The target is phage tail assembly chaperone protein, E, or 41 or 14, from Fibrobacter.

Target sequence: MQYKFKKPFKFGNETIETVELKEEFNTGDMIRITNAEGTGDKMGAMLVAATGWPLPKVAQISIPDSIAISKIVTPFFGFGEAESLET

Starting minibinder: SAREQKLSFLMAVGGNFVQALEQGPLSELTPEDIEFGYRTYNAFRRAMNGPDAPPVPVSMDPDDVKATLREFKRDIEAAQ

This is the structural model for those sequences.
């Protein structure tokens, strides 16, 4: 699923304007989020899982975009409660 | 455990809102973002306290949003 950033950013020689978000997550993704210490590292682990990007790249994602990505990927992590509340 | 994984994911999502509270900008969040923040916090409260934990009602009042996010931050800190 393609996501267009509200706040594009530069990484290396590239301006990053979009990302292909994963729609399937495995046990390894959850283990890395669970084992991360603190909310900041858990945020980073979730964004790494969602984007497939290395941590230095996801660290450049703005807070509004991180929230938007979180909303998109939450149902795919099996939190249907958040999704079902929309309907 | 499944509960621990759910709490960790909700902390990951909640961290974004706590960061927005602490460093701004809450004003850049859409009503949809704010509603998602309430859903995230209410799911966190249920995971912590059980399925019958009373929800915090959604409010778009900036003072209520701030107060709710301060509660979320305190609850995350208590859970860690």
């Amino acid at each position: 699923m393609q996501y267009k950033f509200k706040k594009p950013f530069k990484f290396g020689n590239e301006t990053i304007e979009t990302v292909e978000l994963k729609e399937e997550f495995n046990t390894g993704d959850m283990i890395r989020i669970t084992n991360a210490e603190g909310t900041g590292d858990k945020m980073g682990a979730m964004l790494v899982a969602a984007t497939g990007w290395p941590l230095p790249k996801v660290a450049q994602i703005s807070i509004p975009d991180s929230i938007a990505i979180s909303k998109i990927v939450t149902p795919f992590f099996g939190f249907g409660e958040a999704e079902s509340l929309e309907t | 455990s499944a509960r621990e994984q759910k709490l960790s994911f909700l902390m990951a999502v909640g961290g974004n809102f706590v960061q927005a509270l602490e460093q701004g900008p809450l004003s850049e969040l859409t009503p949809e973002d704010i509603e998602f923040g309430y859903r995230t916090y209410n799911a966190f409260r249920r995971a912590m306290n059980g399925p019958d934990a009373p929800p915090v009602p959604v409010s778009m009042d900036p003072d209520d949003v701030k107060a709710t996010l301060r509660e979320f931050k305190r609850d995350i800190e208590a859970a860690q």

Every structure and effect described here is predicted, and none is measured.

## Round 1

Let's talk about Leu29Phe and Gln80Asn, both in binder loops. Leu29 rests on target Ile67, while Gln80 grazes target Gly38 and Thr39. The pair is predicted to hurt binding badly, so the starting design stays. Phe29 adds target Ile63 and Pro64, but the binder's first helix loses contacts, suggesting that the larger ring shifts its seating.

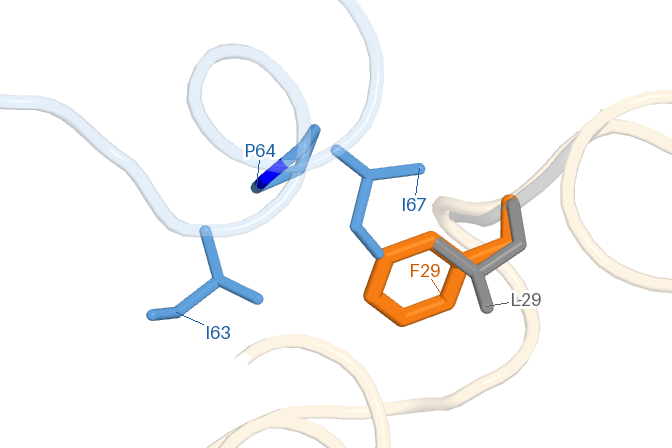
Leu29Phe, with the old side chain gray, the new one orange, and target Ile63, Pro64 and Ile67 blue. Throughout, dashed lines are the polar contacts of just the one model drawn; only those that persist from model to model count as bonds in the text.

## Round 2

Phe9Thr replaces a first-helix ring lying against target Met46, Thr74, Phe77 and Phe79, and Phe36Asp a second-helix ring against target Ser70 and Lys71. Introducing them sharply decreases predicted affinity, and both are dropped. Thr9 keeps only Phe79, while Asp36 forms a salt bridge with Lys71. A charge pair probably cannot repay so much lost nonpolar packing.

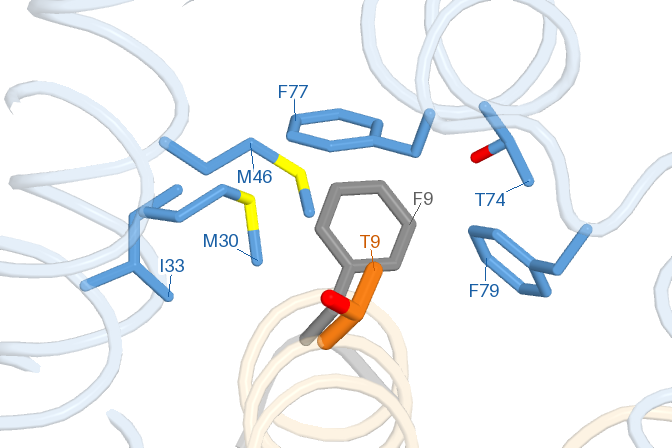
Phe9Thr beside target Met46, Thr74, Phe77 and Phe79.

## Round 3

The swaps are Ala12Glu and Asp33Glu. First-helix Ala12 touches target Lys42 and Met46; second-helix Asp33 pairs with target Lys6 and touches Ile67. When they are modeled, the complex is strongly destabilized, and neither is kept. No reliable binding arrangement emerges, though a long, charged side chain may fit poorly in alanine's space.

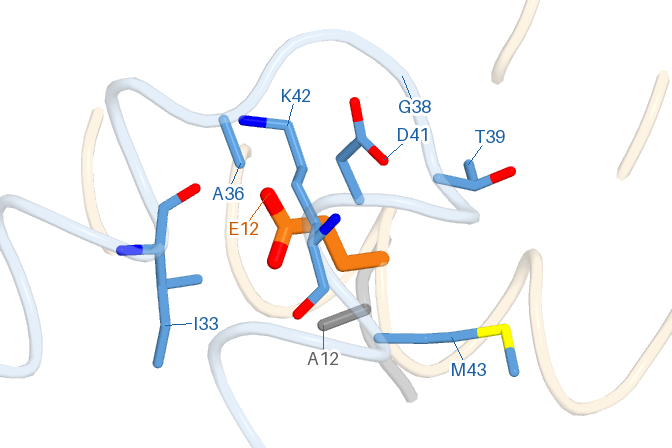
Ala12Glu, laid onto the earlier design's pose, near target Ile33, Lys42 and Met43.

## Round 4

Consider Ser8Ala and Asn16Leu in the first helix. Ser8 touches target Ile33, Thr34 and Lys42, hydrogen bonding to the lysine. Asn16 touches target Met43, Ser66 and Ile67, with hydrogen bonds to Ser66 and Ser70. The pair is predicted to help binding and gives the best design so far.

Both new residues keep the packing without those hydrogen bonds. Binder Leu29 gains target Pro64, binder Phe36 gains target Thr74, and binder Asp33 pairs with target Lys71. Nonpolar side chains plausibly suit the neighboring methionine and isoleucines, and cost less to remove from water.

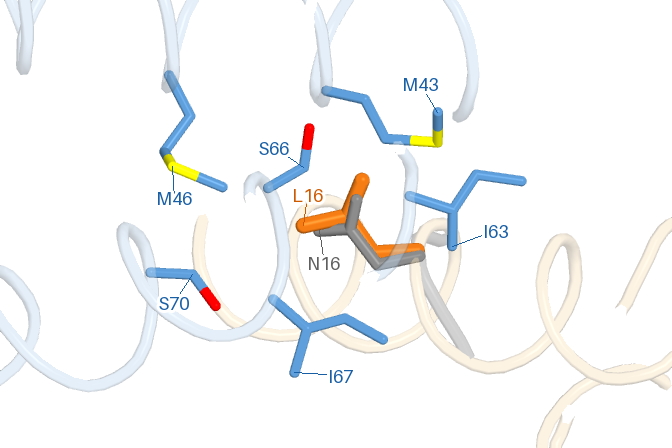
Asn16Leu among target Met43, Ser66, Ile67 and Ser70.

## Round 5

Ala8Trp enlarges the residue against target Ile33, Thr34 and Lys42. Arg39Val removes a second-helix hydrogen bond to the backbone of target Glu86. Introducing both greatly lowers predicted affinity, so the round 4 design stays. Trp8 retains only Thr34, Val39 touches target Leu85, and binder Ala12 loses target Met46. The bulky indole may prop the helix away.

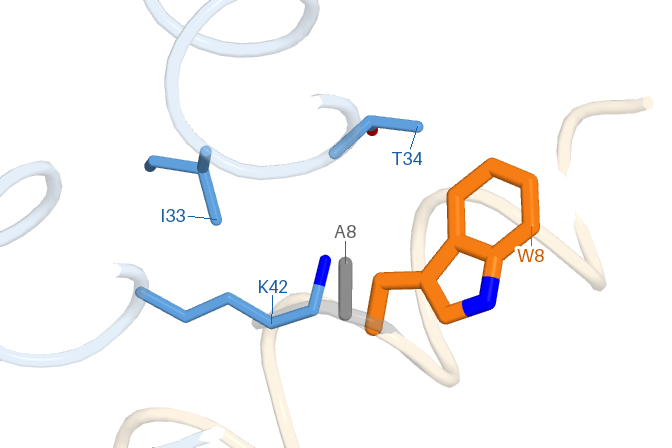
Ala8Trp beside target Ile33, Thr34 and Lys42.

## Round 6

Ala8Tyr and Val13Phe put rings on the first helix, where Ala8 meets target Ile33, Thr34 and Lys42 and Val13 meets target Ser70. When they are modeled, the complex is much less stable, and both are discarded. The binder cannot be placed with confidence; perhaps this face lacks room for the rings.

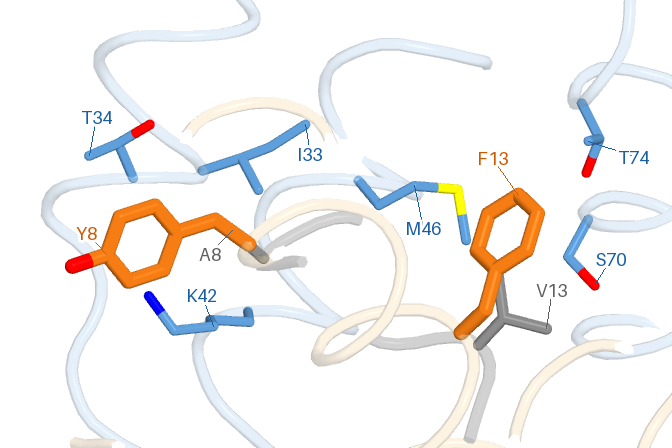
Ala8Tyr and Val13Phe with target Ile33, Thr34, Lys42 and Ser70.

## Round 7

Next come Gly24Val and Asp33Tyr. Loop residue Gly24 brushes target Ile63, while Asp33 bridges target Lys6 and Lys71 and touches Ile67. The pair is predicted to hurt binding severely and is dropped. There is no dependable structure to inspect, but tyrosine lacks the charge for those salt bridges, and valine may restrict the loop.

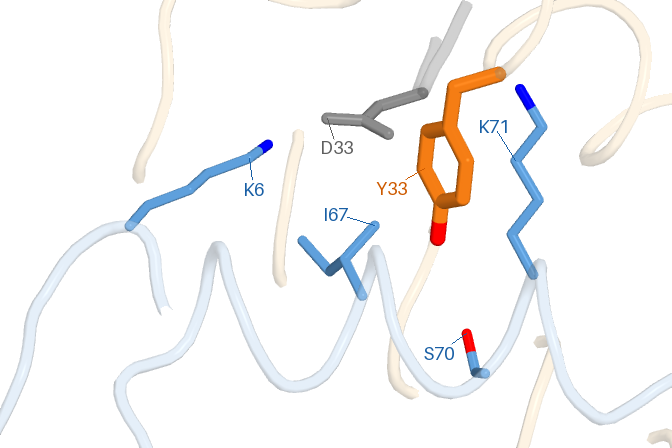
Asp33Tyr near target Lys6, Ile67 and Lys71.

## Round 8

Gln5Glu and Phe17His alter first-helix residues touching target Met30 and Ile67, respectively. Introducing them leaves predicted affinity about the same, and the round 4 design remains. Each new residue keeps its partner, suggesting that these contacts tolerate different polarity at a roughly similar size.

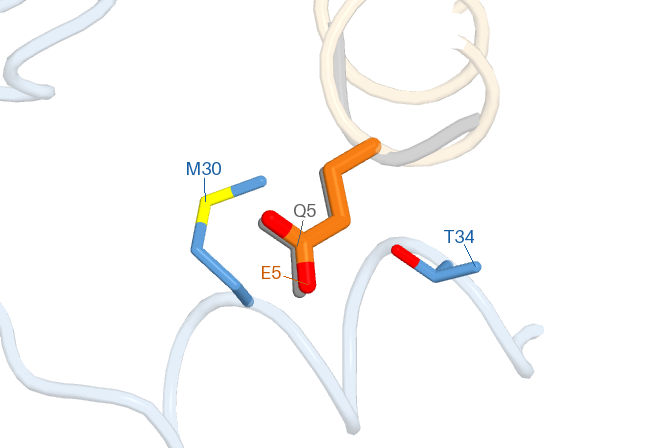
Gln5Glu beside target Met30 and Thr34.

## Round 9

The swaps are Leu16Thr and Phe36Ser. Leu16 lies against target Met43, Ser66 and Ile67, and Phe36 against target Ser70, Lys71, Thr74 and Thr87. The modeled complex is greatly destabilized, so neither is retained. Thr16 keeps its partners, but Ser36 holds only Lys71, and binder Leu29 leaves target Pro64 and Ile67. The smaller polar residues probably bury too little surface.

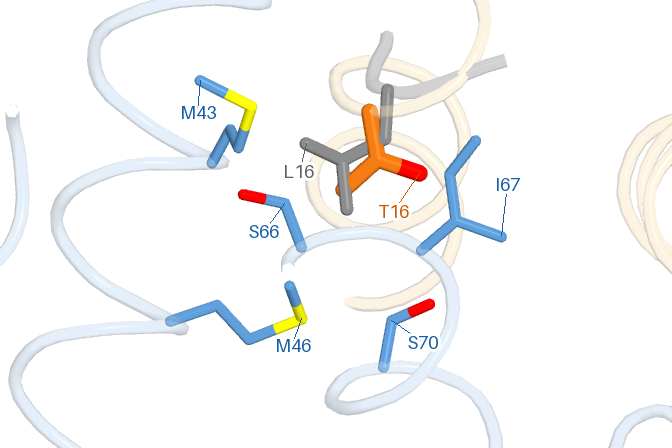
Leu16Thr among target Met43, Ser66 and Ile67.

## Round 10

Let's talk about Gln5Leu and Glu32Tyr. Gln5 touches target Met30, and second-helix Glu32 skims target Lys71. Predicted binding suffers badly, and the pair is dropped. Both new residues make much the same contacts, while binder Phe36 loses target Thr74 and binder Lys6 gains target Leu85. These small shifts do not explain the large decline.

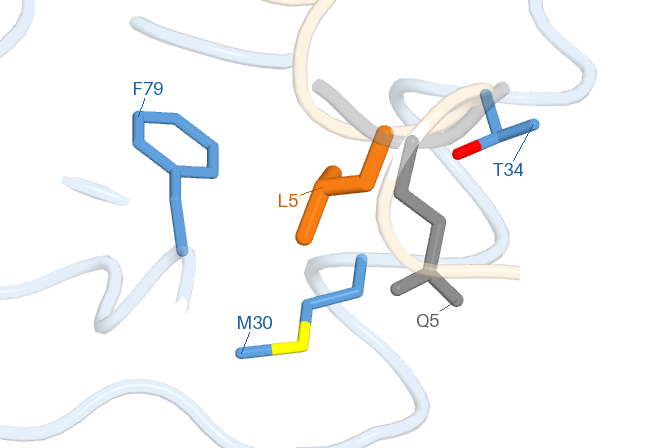
Gln5Leu near target Met30, Thr34 and Phe79.

## Round 11

Ala8Thr and Ala20Trp enlarge two first-helix alanines. Ala8 meets target Ile33, Thr34 and Lys42; Ala20 only just reaches target Ile63 and Ile67. Introducing them steeply reduces predicted affinity, and neither stays. Thr8 hydrogen bonds to Lys42 but loses Ile33, while Trp20 rests on target Ile63 and Pro64. Binder Ala12 also loses target Met46, so added bulk may again displace the helix.

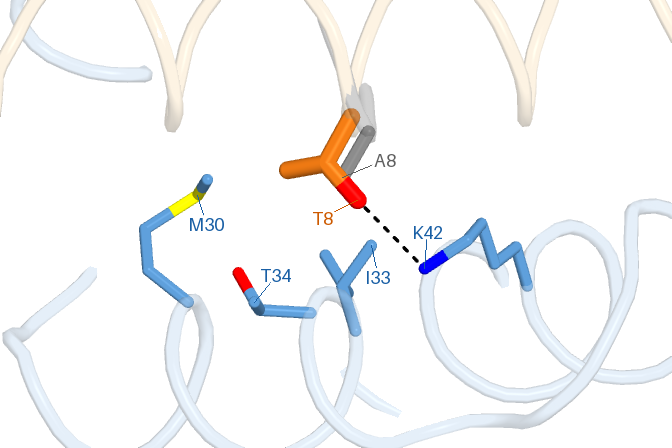
Ala8Thr beside target Ile33, Thr34 and Lys42.

## Round 12

Ala12Arg replaces the methyl against target Lys42 and Met46, and Gly15Leu adds a side chain where the first helix grazes target Thr39 and Met43. When they are modeled, the complex is destabilized, and both are set aside. Arg12 hydrogen bonds to the target backbone at Ile33, Thr34 and Ala36, and Leu15 meets target Lys42 and Met43. Crowding and repulsion between the arginine and Lys42 may outweigh those gains.

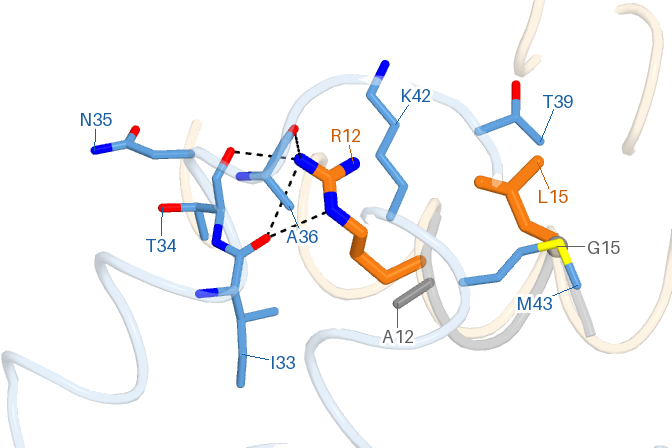
Ala12Arg and Gly15Leu with target Ile33, Thr34, Ala36, Lys42 and Met43.

## Round 13

Consider Gln5Gly and Phe9Leu. Gln5 touches target Met30, and Phe9 meets target Met46, Thr74, Phe77 and Phe79. Predicted binding hardly changes, so round 4 still supplies the best design so far. Gly5 makes only glancing contacts, but Leu9 keeps the ring's partners, and binder Val13 gains target Met46. This pocket apparently accepts a sizable nonpolar side chain without a ring.

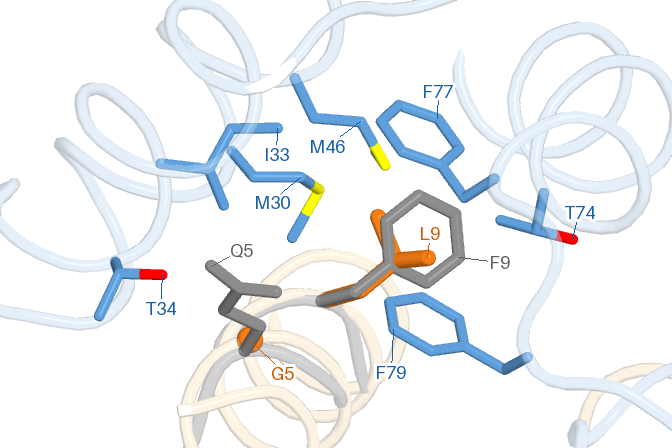
Phe9Leu and Gln5Gly with target Met30, Met46, Thr74, Phe77 and Phe79.

## Round 14

Ala12Leu enlarges the residue against target Lys42 and Met46, while Gln19Phe changes a first-helix contact with target Met43 and Ile63. Introducing both greatly decreases predicted affinity, and they are dropped. The binder's placement is uncertain. Since acidic, basic and nonpolar replacements for Ala12 all accompany losses, size may be the shared problem.

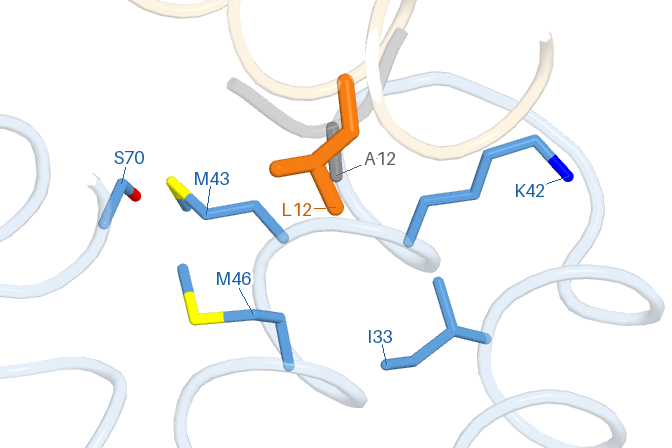
Ala12Leu near target Lys42, Met43 and Met46.

## Round 15

The swaps are Val13Tyr and Thr30Gln. Val13 sits on target Ser70, and loop residue Thr30 brushes target Lys6 and Lys71. When they are modeled, the complex is strongly destabilized, so neither is kept. Gln30 has no lasting contact. Tyr13 reaches target Met46 and hydrogen bonds to target Thr74, which lose binder Ala12 and Phe36, respectively. The tyrosine seems to gain contacts at its neighbors' expense.

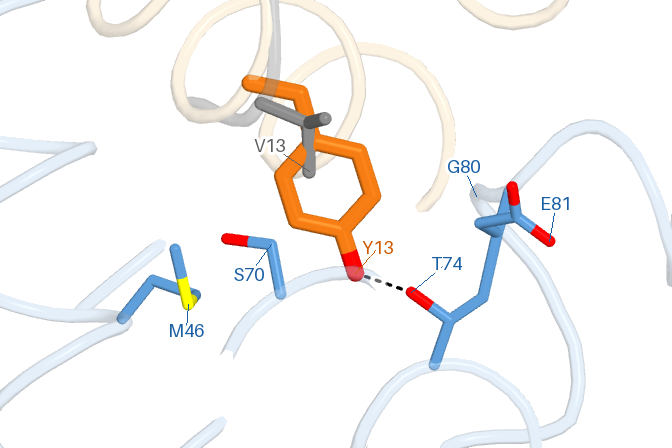
Val13Tyr beside target Met46, Ser70 and Thr74.

## Round 16

Let's talk about Phe9Tyr and Pro25Leu. Phe9 lies among target Met46, Thr74, Phe77 and Phe79, while loop residue Pro25 has no consistent partner. The pair is predicted to help binding and gives the new best design so far. Tyr9 preserves the packing and adds a hydrogen bond to Thr74, and Leu25 reaches target Ile63. Either addition could account for the gain, which comes despite binder Ala12 losing target Met46.

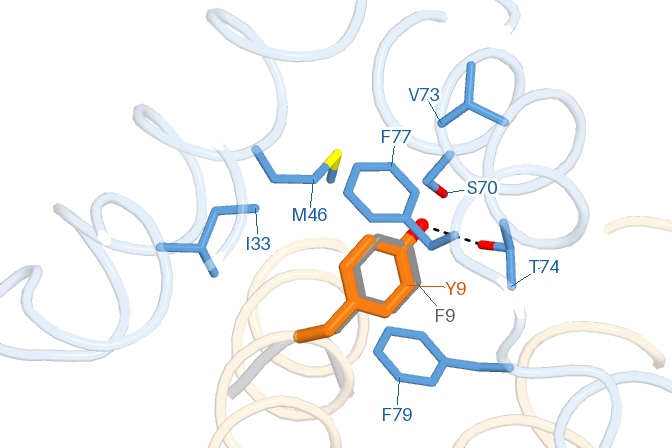
Phe9Tyr among target Met46, Thr74, Phe77 and Phe79.

## Round 17

Lys6Glu reverses a binder charge that touches target Phe79 and forms a salt bridge with target Glu81. Ile76Asp changes a third-helix residue grazing target Thr39. Introducing them sharply lowers predicted affinity, so the round 16 design stays. Glu6 remains beside Glu81, probably turning attraction into repulsion. Asp76 still scarcely meets the target, though its charge might disturb the binder's own packing.

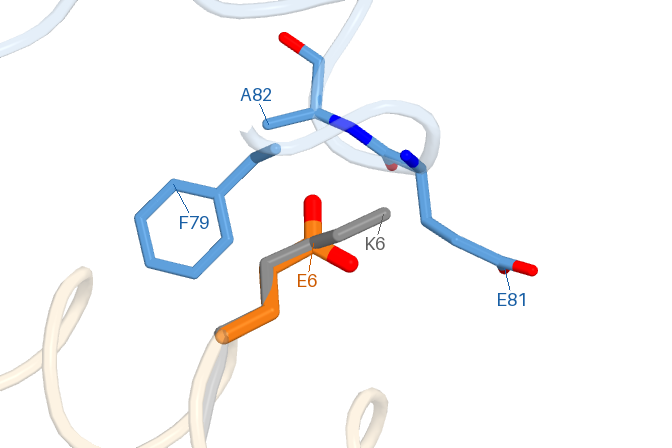
Lys6Glu near target Phe79, Glu81 and Ala82.

## Round 18

Tyr9Trp enlarges the ring against target Met46, Thr74, Phe77 and Phe79, and Leu29Ala trims the loop contact with target Pro64 and Ile67. When they are modeled, the complex is destabilized, and neither is kept. Trp9 retains the Thr74 hydrogen bond and adds target Phe25, Ile33 and Val73. However, Ala29 loses its hold, and binder Lys6 loses its salt bridge to target Glu81. These losses may outweigh the fuller pocket, so tryptophan's own effect is unresolved.

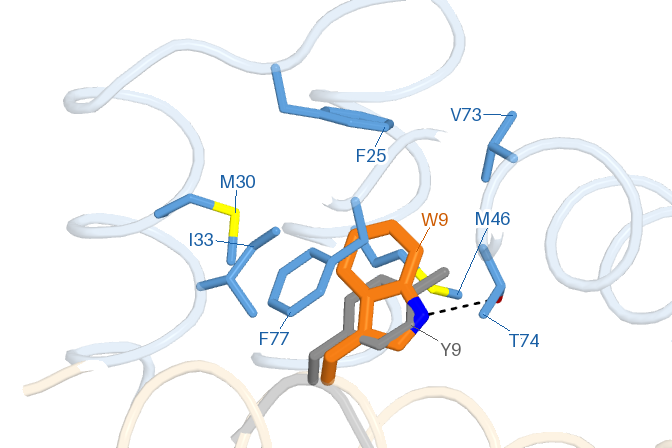
Tyr9Trp among target Phe25, Ile33, Met46, Val73, Thr74 and Phe77.

## What the predictions favor

The best design overall comes from round 16. It carries Ser8Ala, Phe9Tyr, Asn16Leu and Pro25Leu and is predicted to bind far better than the start.

Final sequence: SAREQKLAYLMAVGGLFVQALEQGLLSELTPEDIEFGYRTYNAFRRAMNGPDAPPVPVSMDPDDVKATLREFKRDIEAAQ

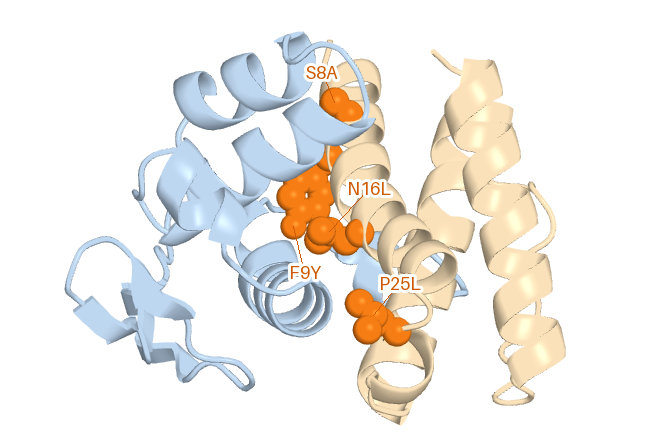
The final complex, with the target pale blue, the binder pale orange and the side chains that differ from the start as orange spheres.

Because the swaps come in pairs, preferences at single positions are inferences. The binder's first helix carries much of the interface. At position 9, the predictions favor a large, mostly nonpolar residue against target Met46, Phe77 and Phe79, with tyrosine also hydrogen bonding to target Thr74. They favor leucine at 16 against target Met43 and Ile67, alanine at 8 and 12, and a compact valine at 13. Binder positions 5 and 17 tolerate some variation.

Beyond that helix, the predictions favor leucines at binder positions 25 and 29, covering target Ile63, Pro64 and Ile67, and phenylalanine at 36 over target Ser70, Lys71 and Thr74. Complementary charges complete the site: binder Asp33 with target Lys6 and Lys71, binder Glu28 with target Lys7, and binder Lys6 with target Glu81.

The predictions disfavor added bulk at binder positions 8, 12 and 13, small polar residues at 9 and 36, and like charges facing each other. New contacts tend not to pay when they displace the packing already in place.